User: The target is a tetratricopeptide repeat protein from Cyanophyceae.

Target sequence: MKGKVLTGLGELSQLQNDYETAFSYHTQAIAILEKLGAKCDLAEAYYQLGLTYQETGELAQSQDDFNRAIKLWEQINAPKQMARVRESIKK

Starting nanobody, numbered sequentially along the chain: DVQLQESGGGLVQAGGSLRLSCAASGSIDDFLLLGWWRQAPGKEREFVARIIRGHGSKLADSVKGRFTISIDSAENTLALQMNRLKPEDTAVYYCFAIGEDEYWGQGTQVTVSS

Folding the sequences together gives this model.
């Protein structure tokens, strides 16, 4: 619950161009979700972190986080979410 | 509960250097994001620098090339090396750390005289 809310706040901060606040929310979400073992929500948090890095032009870090999201969603057989990540990589 | 304590602030002439340190009561290796924000009188708190574990560091454009952020795991500290200081760098500098919660230090004053 708390991890998903933090991911949502990070997305909102990113839409407001408040990227450093978005980084804080996404990293906090990841810390919580990793301990919980919530693979689907953790993958979303990594994906959103990757989008934040993409917006700031930090492309190597973006790719690392997109790959982490893909691996997690692969582990739970989520091909639609993996496709969503691959679409973001092309942009 | 984690406590962060900054040190190394003070008064310095323009062009000078200071090194800020942030000591954590728990293991600094437990945090995914560590960084520094600052607040000048009458202004909102602004981003200075951060490290995200596994992803490296980022500095605000206003300090890029002059400041360096680093982690010393052996000393369990986060550091900010500030070179070529300018009067506009005058502020209270806050250490922050992100794990399952967000933690802030109490701040250390940096004053740069012209």

Expert: All structures and binding effects here are computed estimates, untested by experiment.

User: The first step makes two replacements in the nanobody's CDR2, His55Arg and Lys58His. How does predicted affinity change?

Expert: Predicted affinity rises sharply. His55 hydrogen-bonds to target Asp65, whereas the longer, positive Arg55 forms a salt bridge with it and reaches target Leu49. It keeps the contact with target Tyr53 and a backbone hydrogen bond to target Gln61, although it sits near the like charge of target Arg68. His58 rests against target Glu58, which Lys58 only grazes. Either replacement may contribute, and both enter the running best.

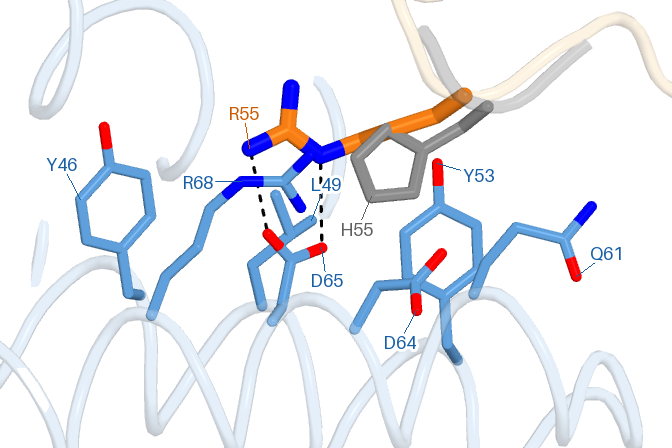
His55Arg is shown near target Leu49, Tyr53, Gln61, Asp65 and Arg68, with the old side chain gray, the new one orange and target residues blue. These views use one predicted model apiece and draw its polar contacts as dashes; the text goes by what most predictions agree on, which may be fewer bonds.

User: Is Leu32His in CDR1, together with His58Asn, harmful or helpful?

Expert: Harmful, the predictions suggest. Leu32 lies against target Thr27 and Ile30, while His32 instead meets target Gln28 and hydrogen-bonds to target Ser24. Asn58 adds a hydrogen bond to target Gln61, but the binder's Arg55 fits less closely against target Asp65. The new polar contacts may not repay the lost packing, and the pair is dropped.

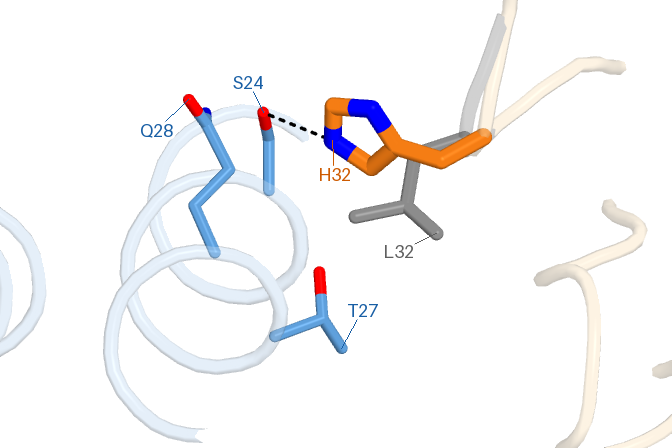
Leu32His is shown near target Ser24, Thr27 and Gln28, with the old binder laid onto the new pose.

User: If Leu33Ile in CDR1 and Gly99Leu in CDR3 were the only differences from the running best, would binding stay the same?

Expert: No, it is predicted to decrease greatly. Leu33 nestles against target Phe23 and Thr27, and Gly99 only brushes target Gln28 and Ala31. The variant cannot be placed reliably, so its contacts are unknown. Isoleucine's branch near the backbone might fit poorly, or leucine might crowd the glycine's space. Neither is kept.

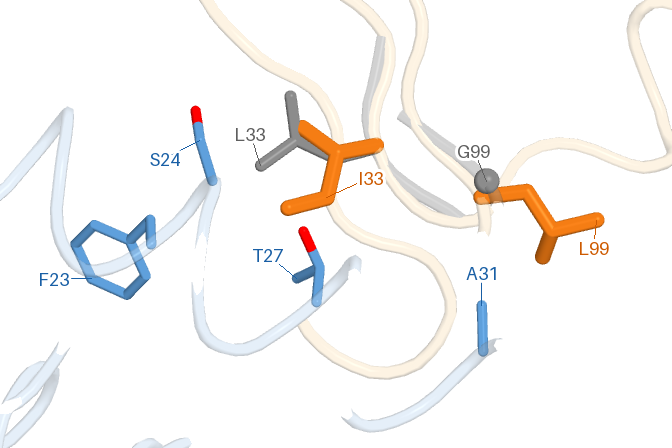
Leu33Ile and Gly99Leu are shown near target Phe23, Ser24, Thr27 and Ala31, with the variant laid onto the earlier pose.

User: Sort Arg55Asp with His58Phe into one of three bins: stronger binder, weaker binder or no change.

Expert: A much weaker predicted binder, with no dependable pose. Aspartate puts a negative charge where Arg55 pairs with target Asp65, so repulsion is plausible. Phenylalanine also removes a polar ring from beside target Glu58. The two effects cannot be separated, and the running best stands.

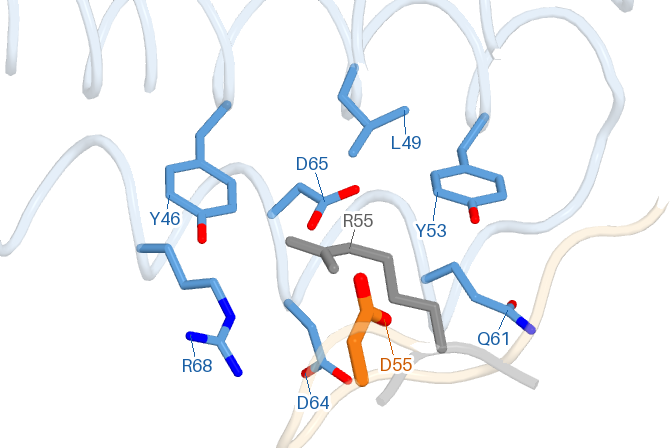
Arg55Asp is shown with target Leu49, Tyr53, Gln61, Asp64, Asp65 and Arg68.

User: Would Arg55Lys with His58Lys be worth keeping for binding purposes?

Expert: No, modelled binding declines. Lys55 forms salt bridges with both target Asp64 and Asp65 but lacks arginine's contact with target Leu49. Lys58 gives up histidine's close fit against target Glu58. Positive charge alone seems insufficient here, so Arg55 and His58 stay.

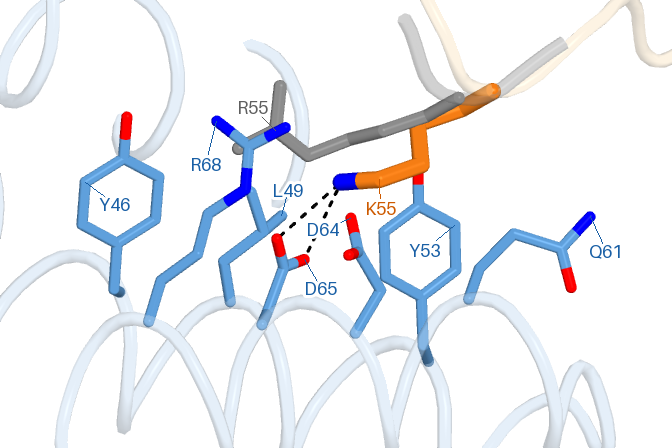
Arg55Lys is shown among target Leu49, Tyr53, Gln61, Asp64, Asp65 and Arg68.

User: Briefly, what is the expected effect of Arg50Ser in CDR2 with Asp101Tyr in CDR3?

Expert: They are expected to diminish binding severely. Arg50 lies against target Phe23 and forms salt bridges with target Glu20 and Glu58, a span that small, neutral serine is unlikely to cover. Tyrosine cannot reproduce the salt bridge from Asp101 to target Lys2 either. These losses are inferred, since no trustworthy pose emerges, and the pair is discarded.

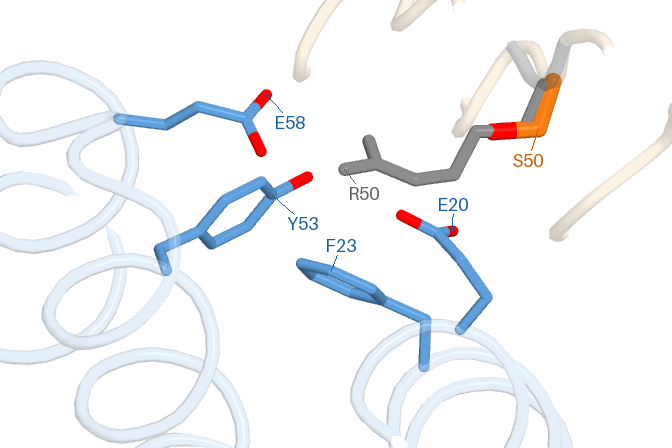
Arg50Ser is shown near target Glu20, Phe23, Tyr53 and Glu58, with the variant laid onto the earlier pose.

User: Describe the change in predicted affinity from Ile98Thr in CDR3.

Expert: Predicted affinity rises. Ile98 sits against target Ser24, Thr27 and Gln28, all polar residues. Threonine keeps the branched shape and the contacts with Ser24 and Gln28, and adds a hydrogen bond to Thr27. A small polar side chain probably suits this patch better, even though the binder's Glu100 loses a backbone hydrogen bond to target Gln28. Thr98 joins the running best.

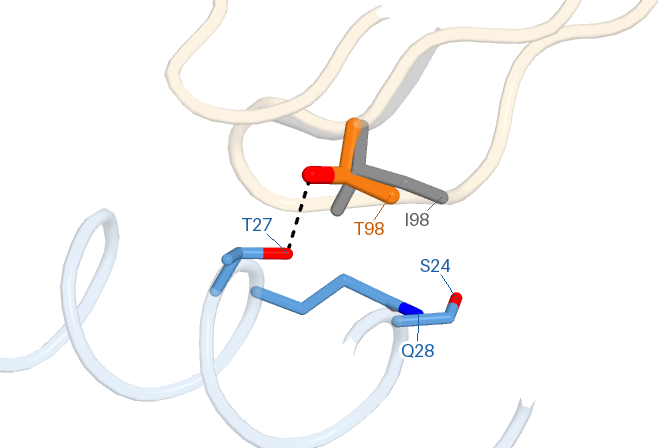
Ile98Thr is shown beside target Ser24, Thr27 and Gln28.

User: Do Asp101Gln and Glu102Asp, both in CDR3, help or harm?

Expert: They do considerable harm in the model. Position 101 now only skims target Gln28, with either side chain. Glu102 hydrogen-bonds to target Ser24, and the shorter Asp102 does not. The binder's Thr98 also loses its contact with target Ser24 and its bond to target Thr27, though Glu100 regains its backbone bond. Shortening residue 102 may unsettle the loop, but it is not tested alone. The pair is left behind.

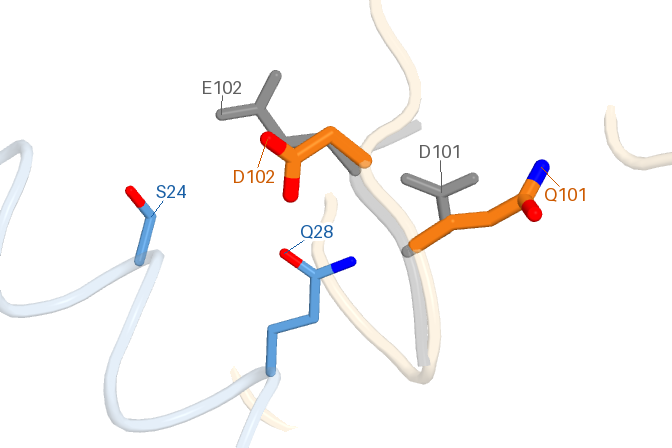
Glu102Asp and Asp101Gln are shown with target Ser24 and Gln28.

User: With only Leu32Ala and Leu33Phe changed, would binding remain the same?

Expert: No, a large decrease is predicted. Ala32 loses leucine's contact with target Ile30 and scarcely reaches target Thr27. Phe33 still meets target Phe23 but trades Thr27 for Ser24, and the binder's Thr98 loses its hold on target Ser24, Thr27 and Gln28. Moving bulk within CDR1 seems to disturb CDR3 as well. Both leucines remain.

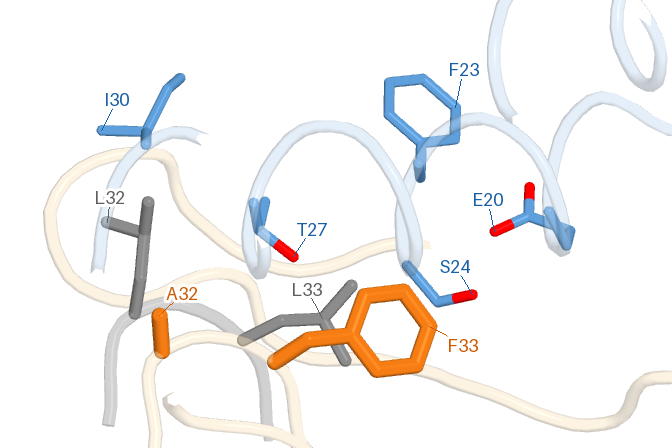
Leu33Phe and Leu32Ala are shown near target Phe23, Ser24, Thr27 and Ile30.

User: Which bin does Thr98His belong in: stronger, weaker or unchanged?

Expert: Weaker, by a wide predicted margin. His98 hydrogen-bonds to target Ser24 but gives up threonine's contacts with target Thr27 and Gln28. The binder's Phe96 also comes away from Ser24. Histidine is polar too, so its larger ring is the likelier problem. Thr98 is retained.

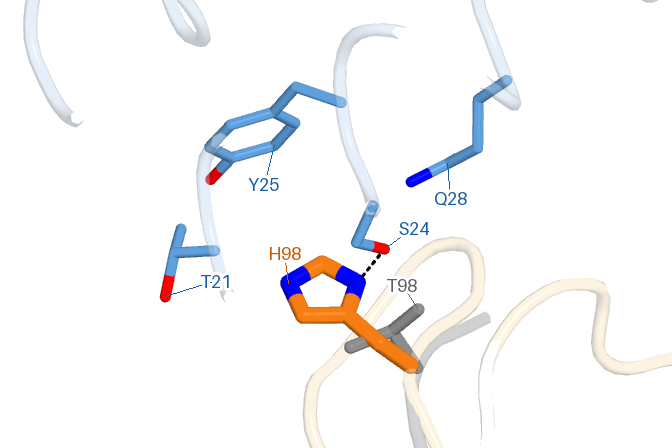
Thr98His is shown near target Thr21, Ser24, Tyr25 and Gln28, with the old binder laid onto the new pose.

User: Is Leu33Val, with Phe96Met in CDR3, worth adopting?

Expert: No, predicted binding declines steeply, and the complex has no reliable arrangement. Valine may be too short to fill Leu33's place against target Phe23 and Thr27, while methionine replaces a ring that rests on target Ser24. Every variant so far that replaces Leu33 fares badly, though each carries a second replacement.

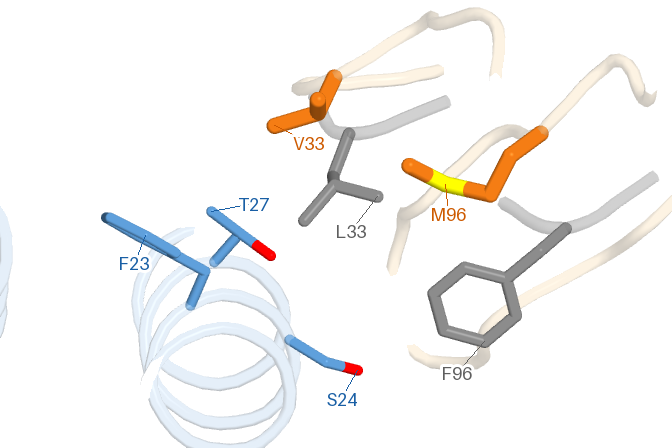
Leu33Val and Phe96Met are shown with target Phe23, Ser24 and Thr27.

User: What effect is expected from Arg55Asn with Thr98Ile?

Expert: Binding is expected to diminish greatly. Neutral Asn55 cannot form the salt bridge to target Asp65, and Ile98 lacks the hydroxyl to bond with target Thr27. No convincing pose is found. Since an earlier running best accommodates Ile98, losing arginine is probably the larger cost. Neither replacement is carried forward.

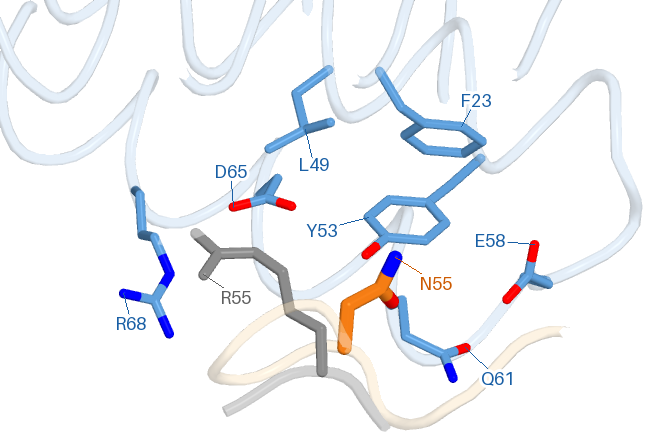
Arg55Asn is shown near target Leu49, Tyr53, Gln61, Asp65 and Arg68, with the variant laid onto the earlier pose.

User: How does predicted affinity respond to Leu32Asn with Phe96Trp?

Expert: Predicted affinity holds about steady. Asn32 loses leucine's packing against target Thr27 and Ile30, only brushing Thr27 and Ala31. The larger Trp96 keeps the contact with target Ser24 and extends to target Glu20. A gain may offset a loss, or both may be small. The running best is unchanged.

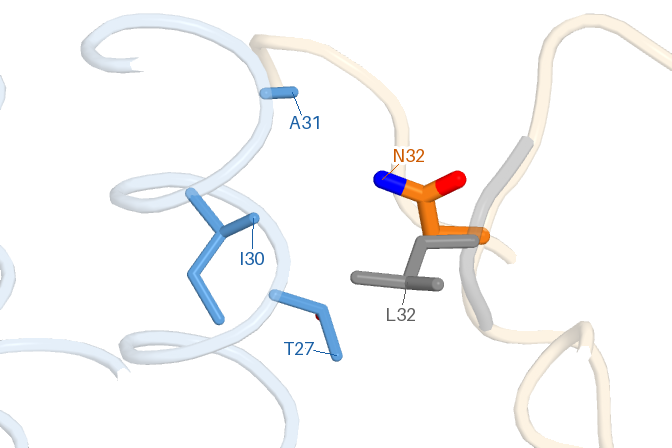
Leu32Asn is shown near target Thr27, Ile30 and Ala31.

User: Is Leu32Phe alone helpful or harmful?

Expert: Very harmful, according to the prediction. Leucine fits against target Thr27 and Ile30, whereas the phenylalanine variant cannot be positioned with confidence. Both side chains are hydrophobic, so the rigid ring is probably too bulky for this spot. Leu32 stays.

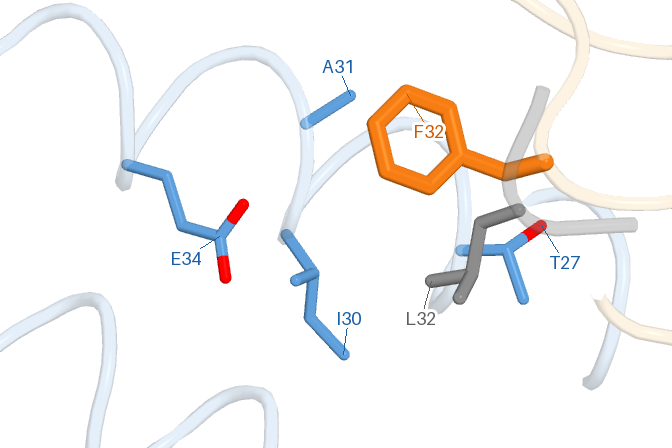
Leu32Phe is shown with target Thr27, Ile30, Ala31 and Glu34.

User: Would Phe96Thr with Asp101Gln leave binding the same?

Expert: No, it is predicted to increase. Thr96 gives up phenylalanine's contact with target Ser24 and makes no lasting one of its own, while Gln101, like aspartate, only grazes target Gln28. The binder's Leu33 shifts from target Phe23 to Ser24, and Thr98 loses its Ser24 contact and its hydrogen bond to target Thr27. These contacts do not explain the gain. Both replacements enter the running best, and the result suggests that Glu102Asp was the costly partner in the earlier step with Gln101.

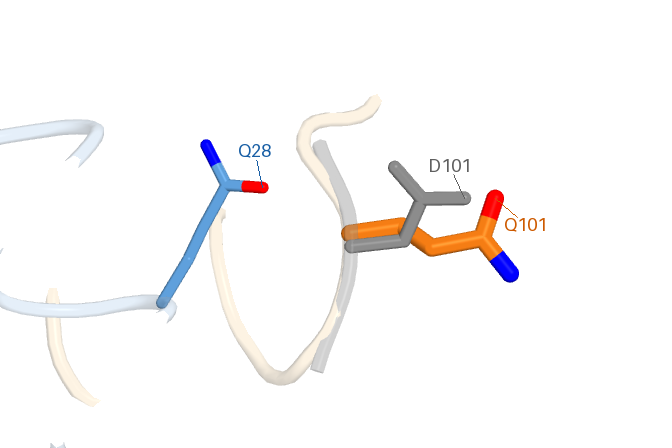
Asp101Gln is shown beside target Gln28.

User: Is the variant with Gly99Thr and Glu102Val stronger, weaker or unchanged?

Expert: It is a weaker predicted binder. Thr99, like glycine, stays at the fringe of target Thr27, Gln28 and Ala31. Val102 leans on target Gln28 but cannot make glutamate's hydrogen bond to target Ser24. That bond is also missing with Asp102, which hints that it matters. The pair is set aside.

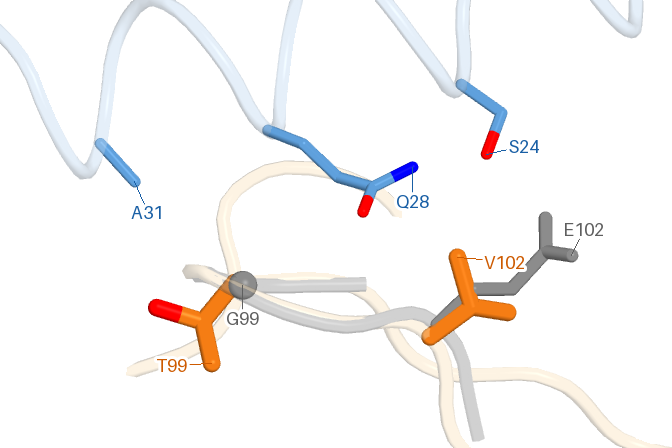
Gly99Thr and Glu102Val are shown near target Ser24, Gln28 and Ala31.

User: Would Arg55Lys be worth keeping on its own?

Expert: No, predicted binding declines. Lysine again forms salt bridges with target Asp64 and Asp65, keeps the backbone bond to target Gln61 and loses target Leu49. Both side chains sit near target Arg68. With His58 unchanged, this step isolates the preference for arginine, whose longer reach and flat tip plausibly fit better against target Leu49 and Tyr53.

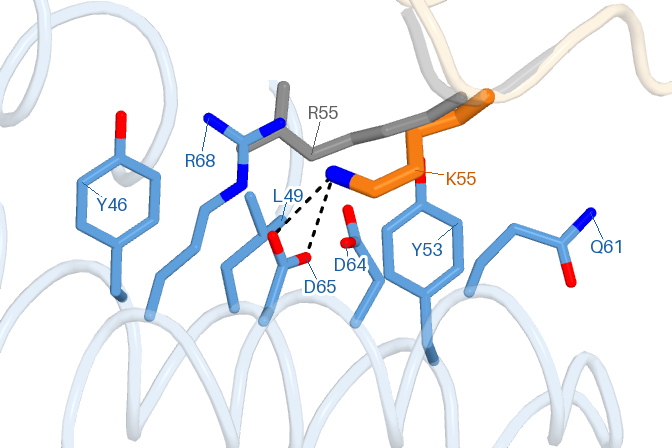
Arg55Lys is shown with target Leu49, Tyr53, Gln61, Asp64, Asp65 and Arg68.

User: What is the expected effect of Ser57His in CDR2 with Gly99Leu?

Expert: They are expected to have little or no effect, and are not kept. His57, like serine, hardly reaches target Glu58. Leu99 gains a contact with target Ala31, while the binder's Leu32 loses target Ile30, perhaps an even trade. Leucine is tolerated at 99 here, which points toward Leu33Ile as the problem in their earlier pairing, although the surrounding design has changed.

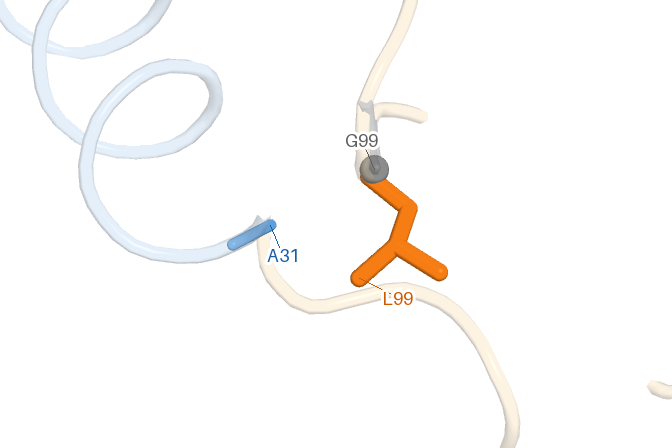
Gly99Leu is shown beside target Ala31.

User: Which design is best overall, and what does this target want from a binder?

Expert: The best carries His55Arg, Lys58His, Phe96Thr, Ile98Thr and Asp101Gln. It has a confidently modelled interface and is predicted to bind far better than the start.

Final nanobody: DVQLQESGGGLVQAGGSLRLSCAASGSIDDFLLLGWWRQAPGKEREFVARIIRGRGSHLADSVKGRFTISIDSAENTLALQMNRLKPEDTAVYYCTATGEQEYWGQGTQVTVSS

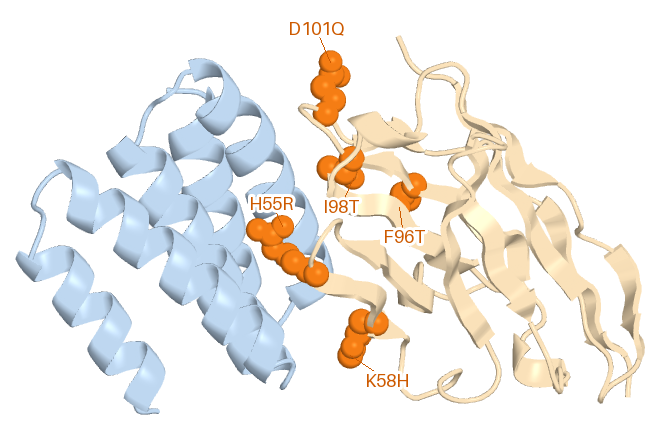
The whole final complex is shown with the target pale blue, the binder pale orange and the side chains that differ from the start as orange spheres.

The predictions favor arginines in CDR2 facing the target's acidic residues. Arg55 pairs with target Asp65 while lying against Leu49 and Tyr53, and Arg50 bridges target Glu20 and Glu58, with His58 alongside. The binder's Trp37 and Phe47 also meet target Glu20.

Along the target helix from Phe23 to Ile30, they favor medium aliphatic side chains: the binder's Leu32, Leu33 and Ile52. In CDR3 they favor small, polar Thr98 against target Gln28, and Glu102 reaching target Ser24. The binder's Glu100, never varied, forms a salt bridge with target Lys35. Thr96 and Gln101 are favored as a pair, for unclear reasons.

The clearest things to avoid are phenylalanine at binder position 32, histidine at 98 and lysine at 55, each predicted to weaken binding on its own. Paired replacements also argue against an acidic or neutral residue at 55, and against giving up Leu33, Arg50 or Glu102.